The target is acylphosphatase from Candidatus Parcubacteria bacterium.

Target sequence: MKRLTLKIYGDVQNVFFRQNVLEVAKRLQLTGWVRNDKDGCVSVVAEGEEDKLIELLGYCSEGPKMSVVEDVVEKWEHIKSNKFEEFKIMY

Starting nanobody, numbered sequentially along the chain: DVQLVESGGGLVQPGGSLRLSCAYSGSSSSKYDVDWYRQAPGKERELVAGILSLELLGADSTNYADSVKGRFTISRDSAKNTVYLQMNSLKPEDTAVYYCNAELPTSYSSYDYWGQGTQVTVSS

Backbone model:
Amino acid sequence: MKRLTLKIYGDVQNVFFRQNVLEVAKRLQLTGWVRNDKDGCVSVVAEGEEDKLIELLGYCSEGPKMSVVEDVVEKWEHIKSNKFEEFKIMY
Amino acid sequence: DVQLVESGGGLVQPGGSLRLSCAYSGSSSSKYDVDWYRQAPGKERELVAGILSLELLGADSTNYADSVKGRFTISRDSAKNTVYLQMNSLKPEDTAVYYCNAELPTSYSSYDYWGQGTQVTVSS
């Protein structure tokens, strides 16, 4: 079981980034959250199977059509069990 | 090795409050993911609340079991290496031994440590 934490830089807010991440994460059966940060970034915390987390990372690196993703800082951690029950948007 | 010391348990009347502490020893500035569990006699240990350190995002993330939402609050004092569980509006059903678990996730493995537990008894 892995945790993937992402900080996504670019023109990434107000382009439905969070809503699309939520939909992708639910399809991949990942738990965690996505948030707009005050510095203009989008943050993601996701837990689940590594193969599914890699798919989520790939999506976030491209971003939705109206976004411009300039950089993605990622952190991978090995965890014993899920700490989240669902995937949600955090405000 | 990391040592965990729970404290703050005791006997309290229904509707009362207690604050549990989980102090974890260690010279590192590492932030642990800390969960509180509880176990009543003859029952399985259950998750009560957790607090995750998300250093990349500069924030902690908290979660609670449905049975304690709105009554219990988890918090961390990083300067003291201590996690607190504030328990309000206590009910007889909250009677249990409360354990803290500290997990240090790494890129290769995850290590966790358990305290010995502290008894909470809610009785009139």
């Amino acid at each position: 079981m892995k945790r993937l934490t992402l900080k996504i830089y670019g023109d990434v807010q107000n382009v439905f980034f969070r809503q699309n991440v939520l939909e992708v994460a639910k399809r991949l059966q990942l738990t965690g959250w996505v948030r707009n940060d005050k510095d203009g970034c989008v943050s993601v915390v996701a837990e689940g199977e590594e193969d599914k987390l890699i798919e989520l990372l790939g999506y976030c690196s491209e971003g939705p059509k109206m976004s411009v993703v300039e950089d993605v800082v990622e952190k991978w951690e090995h965890i014993k069990s899920n700490k989240f029950e669902e995937f949600k948007i955090m405000y | 090795d990391v040592q965990l010391v729970e404290s703050g348990g005791g006997l309290v009347q229904p509707g009362g409050s207690l604050r549990l502490s989980c102090a974890y020893s260690g010279s590192s500035s590492s932030k642990y993911d800390v969960d509180w569990y509880r176990q009543a006699p003859g029952k399985e240990r259950e998750l009560v609340a957790g607090i995750l350190s998300l250093e990349l995002l500069g924030a902690d993330s908290t979660n609670y079991a449905d049975s304690v939402k709105g009554r219990f609050t988890i918090s961390r004092d990083s300067a003291k290496n201590t996690v607190y569980l504030q328990m309000n509006s206590l009910k007889p059903e909250d009677t249990a031994v409360y354990y803290c678990n500290a997990e240090l996730p790494t890129s290769y493995s995850s290590y966790d440590y358990w305290g010995q537990g502290t008894q909470v008894t809610v009785s009139s």

Every structure and outcome here is a model's prediction, not an experimental result.

## Step 1: L52G + T106R

The L52G + T106R variant is predicted to bind worse than the starting design. Binder L52 rests against target R3, K83 and F84, while T106 shares a backbone hydrogen bond with target H78. Glycine's missing side chain may be the problem, but the variant has no reliable pose and neither replacement is tested alone.

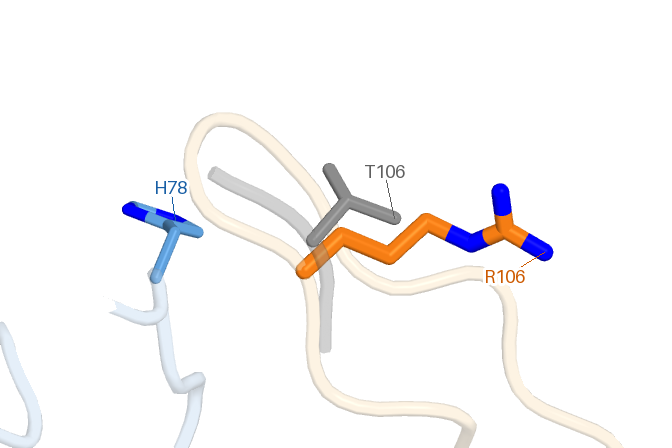
T106R near target H78, with the old side chain gray, the new one orange and the target blue. These views use one predicted model apiece and draw its polar contacts as dashes; the discussion ignores those that don't recur across predictions.

## Step 2: P105Y + S109D

P105Y + S109D in the binder is expected to weaken binding. P105 lies against target E77, and S109 grazes target H78. The variant cannot be placed confidently, so its contacts offer no explanation.

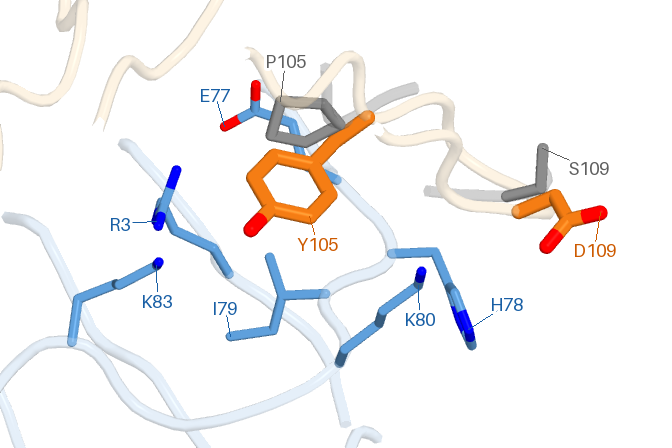
P105Y + S109D with target residues including E77, H78 and I79.

## Step 3: D35Y + L57Q

The binder bearing D35Y + L57Q is modelled to stick far worse than the running best. D35 forms a salt bridge with target K83, and L57 nestles against target T5, W33 and S43. A charge and a hydrophobic side chain disappear together, with no dependable pose to show which matters.

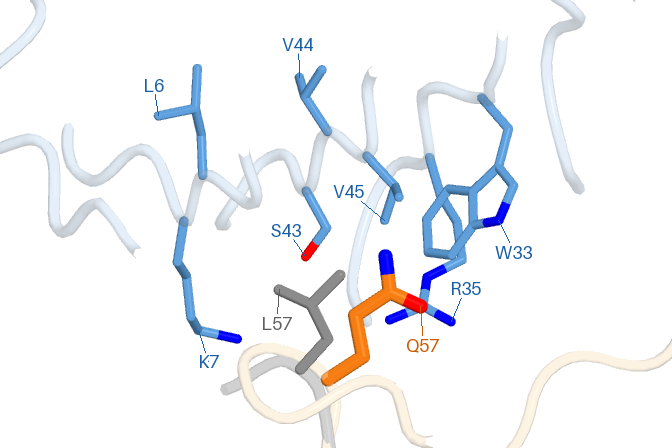
L57Q laid onto the earlier pose, near target K7, W33 and S43.

## Step 4: L56V

Against the running best, the L56V variant's computed binding is worse. L56 reaches target T5, L6 and V73. Valine is also hydrophobic, but shorter and branched nearer the backbone, suggesting that reach or shape matters, though the new pose is uncertain.

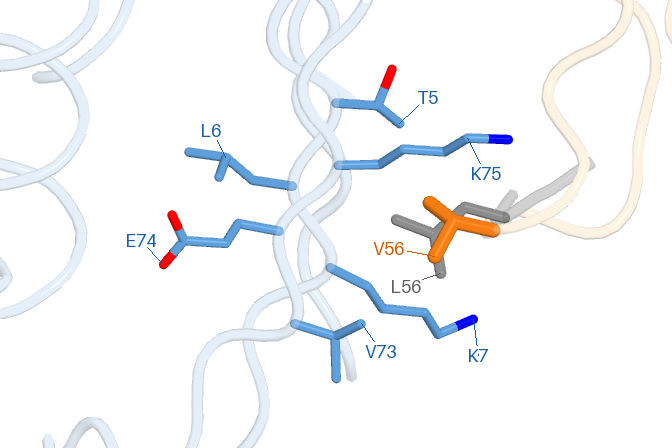
L56V with target residues including T5, L6 and V73.

## Step 5: D35G + L57H

D35G + L57H greatly weakens predicted binding. Glycine cannot bridge to target K83, and histidine puts a polar ring where leucine meets target T5, W33 and S43. No trustworthy pose emerges. Position 57 may prefer a hydrophobe, but both its replacements come with changes at 35.

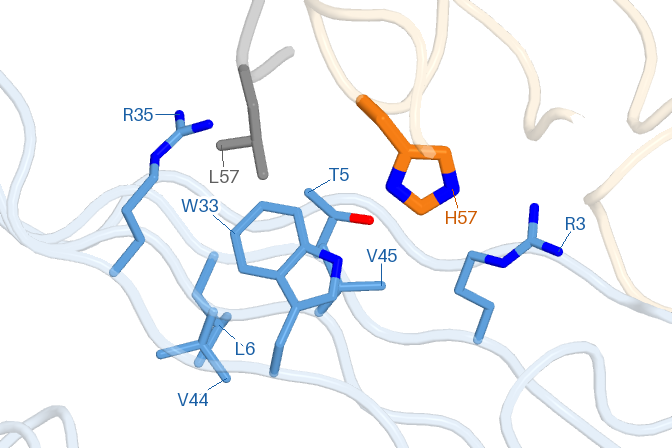
L57H laid onto the earlier pose, near target T5, W33 and R35.

## Step 6: D33N + T106W

With D33N + T106W, the binder is expected to hold on less well than the running best. D33 pairs with target R3, while T106 bonds to target H78 through its backbone. The lost charge is a plausible cause, though without a settled pose, tryptophan's bulk remains another.

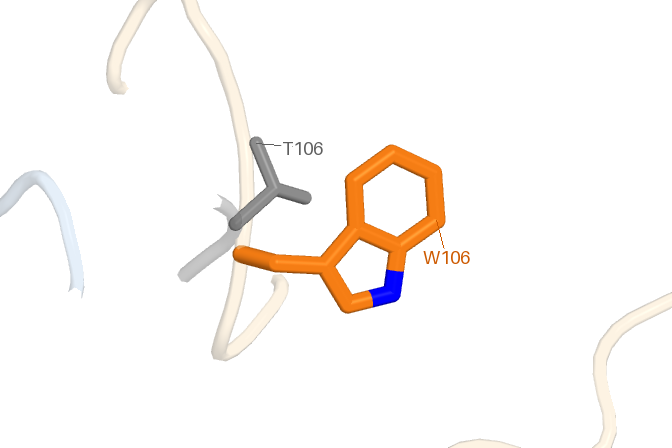
T106W, with no target residue close enough to draw.

## Step 7: L52I + P105L

The L52I + P105L variant is predicted to bind far better, and becomes the running best. I52 keeps leucine's contacts with target R3, K83 and F84, and L105 still meets target E77. Elsewhere, binder S61 gains contact with target F84, and S107 gains a backbone hydrogen bond to target K2. Binder E103 lets go of target K80, and S110 of target I79.

Isoleucine may fit more snugly, or removing proline may let the CDR3 loop settle differently. Neither can take sole credit.

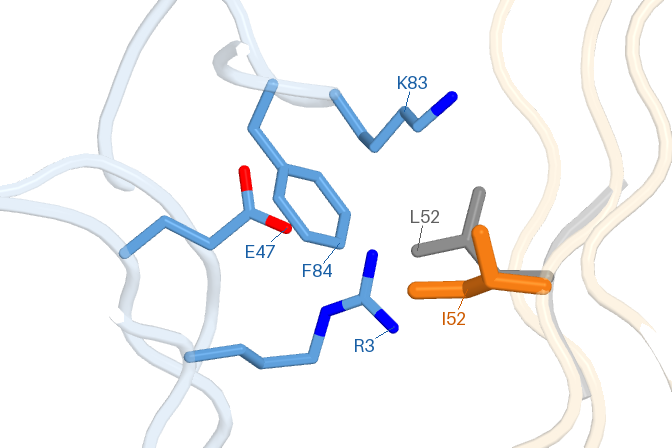
L52I among target R3, E47, K83 and F84.

## Step 8: L56V + S109T

L56V + S109T weakens modelled binding. In the running best, L56 spans target T5, L6, K7, V73 and E74, whereas valine meets only V73 and K75. Binder S61 also loses target F84. T109 brushes target H78 just as serine does, so valine's shorter reach is the likelier cause, echoing step 4.

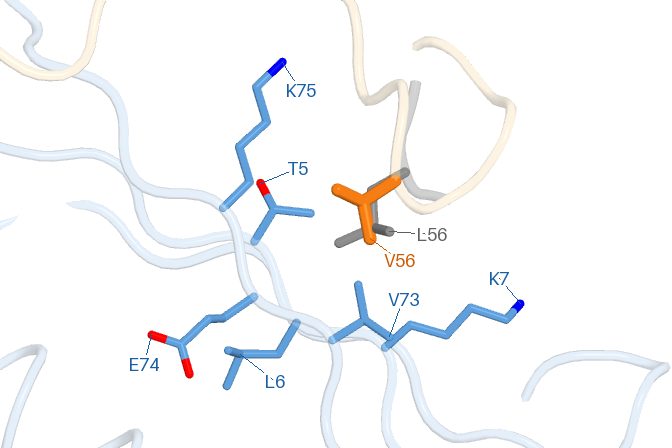
L56V beside target T5 to K7 and V73 to K75.

## Step 9: D35Y + S110H

The binder carrying D35Y + S110H is predicted to stick far worse than the running best. Tyrosine cannot keep the salt bridge to target K83, and histidine adds bulk where S110 skims target H78 and K80. With no credible pose, the cause stays unresolved.

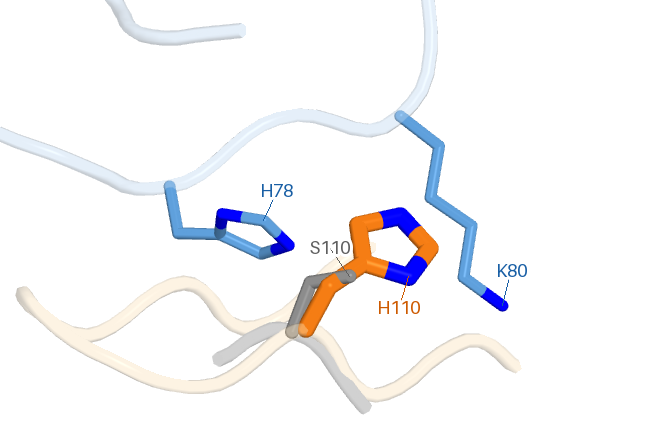
S110H beside target H78 and K80.

## Step 10: D35E + T106Y

The D35E + T106Y variant falls below the running best in computed binding. E35 touches target K83 without forming aspartate's salt bridge. Y106 preserves the backbone bond to target H78, and L105 picks up target I79. These contacts do not single out either replacement.

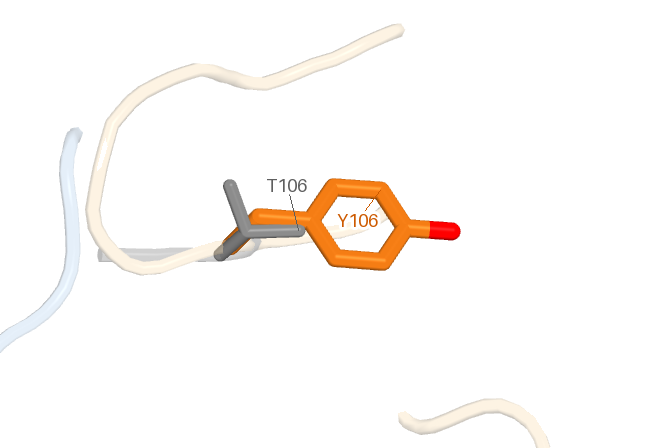
T106Y, with no target residue within drawing range.

## Step 11: G58E

G58E leaves predicted binding about as it is, and is not kept. Neither residue makes lasting contact with the target, so the added charge probably has no partner.

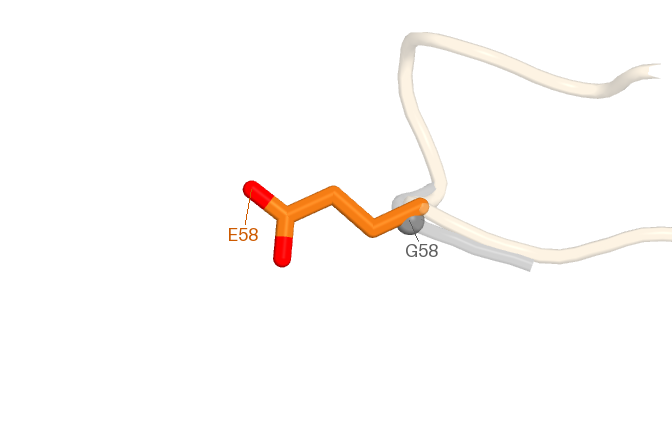
G58E, with no target residue near enough to show.

## Step 12: S110A + D112A

The binder bearing S110A + D112A is expected to stick worse than the running best. A110 settles against target I79 and K80, but A112 only grazes K80, where D112 forms a salt bridge. The extra packing apparently fails to repay that loss.

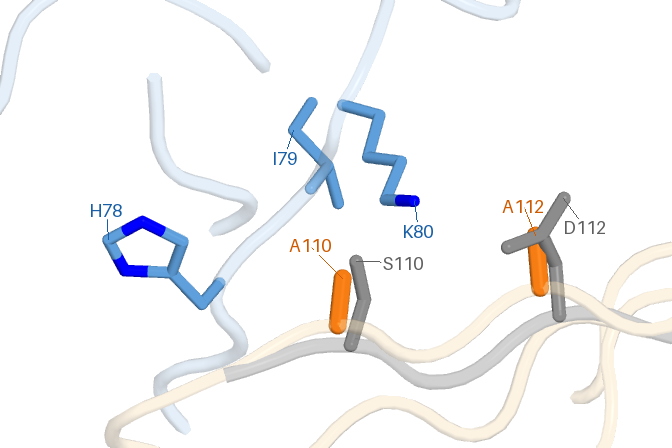
S110A + D112A beside target H78, I79 and K80.

## Step 13: D33N + S107A

Compared with the running best, D33N + S107A has far worse modelled binding. The salt bridge to target R3 fades to a glancing contact, and binder S61 loses its hydrogen bond to target W33. A107 retains the backbone bond to target K2, so suspicion falls mainly on the missing charge at 33.

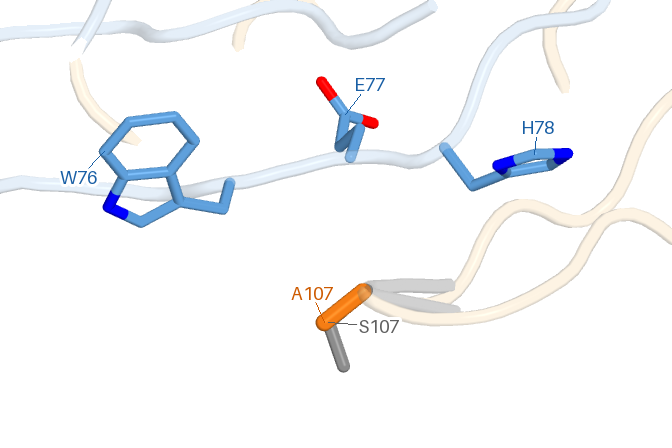
S107A near target W76, E77 and H78.

## Step 14: D33L

D33L sharply weakens predicted binding. Leucine cannot form aspartate's salt bridge with target R3. The pose is unresolved, but this lone replacement shows that position 33 matters, probably through its negative charge.

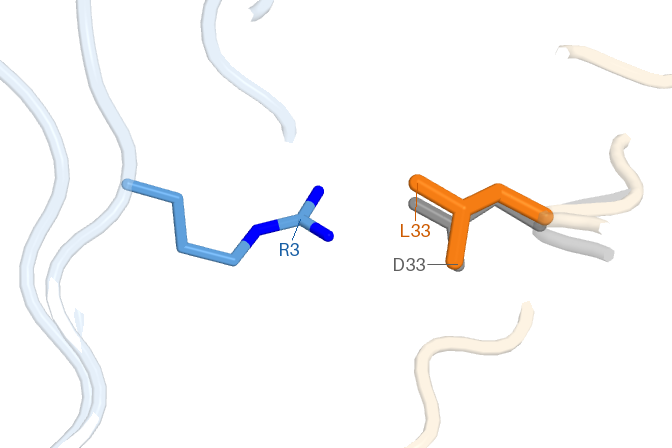
D33L laid onto the earlier pose, beside target R3.

## Step 15: V34T + A59E

With V34T + A59E, the binder is predicted to stick better, and both replacements join the running best. A59 hardly reaches target R35, whereas the longer, acidic E59 forms a salt bridge with it. Binder L56 gains target K75 and L105 gains target I79, while S61 loses target F84. The new bridge is the likeliest explanation, although T34, which like valine has no steady target contact, could help indirectly.

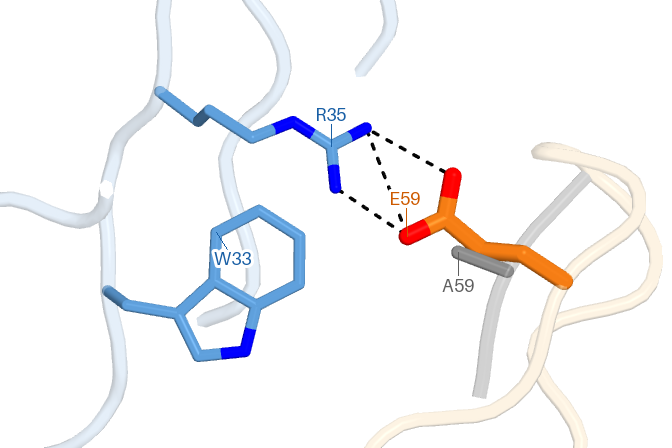
A59E beside target W33 and R35.

## Step 16: D33E + D35F

The D33E + D35F variant roughly matches the running best in computed binding, and is not carried forward. E33 keeps the bridge to target R3 but approaches the like-charged target E77. F35 trades its bridge for packing against target K83, whose backbone gains a hydrogen bond from binder N63. Gains and losses may cancel, but an acid at 35 appears dispensable.

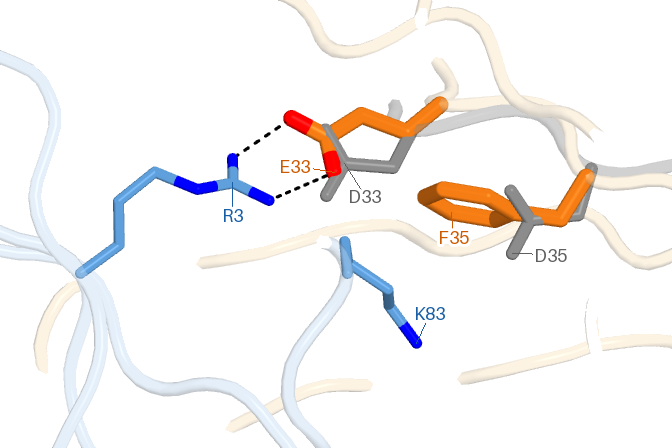
D33E + D35F with target R3 and K83.

## Step 17: D35N

D35N strengthens predicted binding and enters the running best. N35 gives up the salt bridge and only brushes target K83, while binder N63 now leans on that lysine and L105 loses target I79. The contacts do not readily explain the gain. Binder E103 also pairs with K83, so a small neutral amide may avoid the cost of burying a redundant charge.

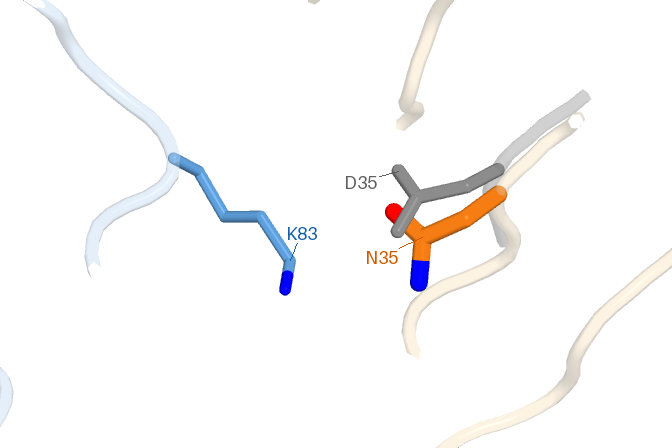
D35N beside target K83.

## Step 18: I52Q + E59W

The binder bearing I52Q + E59W is modelled to stick far worse than the running best. Q52 keeps target R3 but loses K83 and F84, and W59 lies against target W33 and R35 without a salt bridge. Other contacts shift too: binder L54 loses target V45, and L105 moves from target E77 to H78 and I79. Both lost hydrophobic packing and lost charge pairing could contribute.

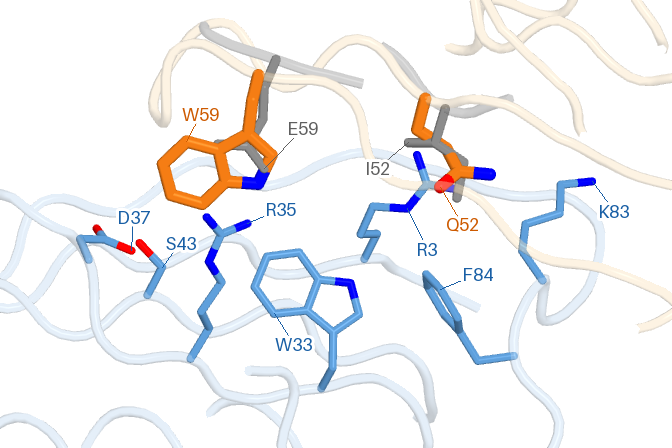
I52Q + E59W with target residues including R3, W33, R35, K83 and F84.

## What the predictions favor

The best design carries V34T + D35N + L52I + A59E + P105L. It has a confidently modelled interface and is predicted to bind far better than the start.

Final sequence: DVQLVESGGGLVQPGGSLRLSCAYSGSSSSKYDTNWYRQAPGKERELVAGIISLELLGEDSTNYADSVKGRFTISRDSAKNTVYLQMNSLKPEDTAVYYCNAELLTSYSSYDYWGQGTQVTVSS

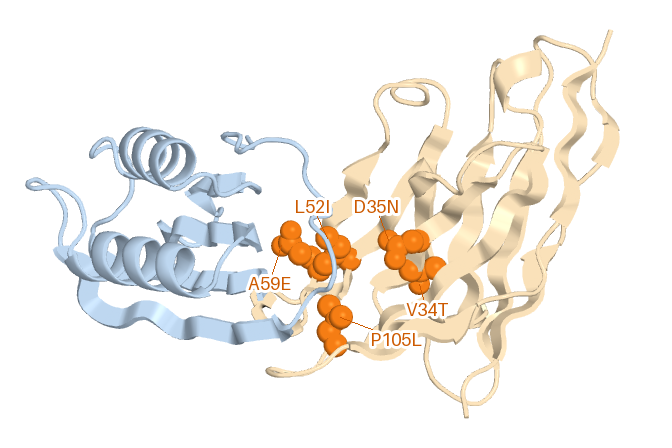
The final complex, with the target pale blue, the binder pale orange and the changed side chains as orange spheres.

The predictions favor acids that reach the target's positive side chains: binder D33 with target R3, E59 with R35 and D112 with K80. The evidence is strongest at 33. Binder E55 and E103 also bridge to target K75 and K83, though neither is varied. Position 35 is the exception, where neutral asparagine beats aspartate.

Hydrophobic CDR2 residues supply much of the packing: binder I52 against target R3, K83 and F84, L54 against W33 and V45, and L56 and L57 along the strand carrying target T5. In CDR3, leucine at 105 is favored in combination with I52, while T106 and S107 make backbone hydrogen bonds to target H78 and K2.

The predictions argue against removing the charge at binder position 33 or shortening L56. Less certainly, because the evidence comes from paired replacements, they disfavor glycine or glutamine at 52, polar residues at 57, bulky ones at 106, and losing the acids at 59 and 112.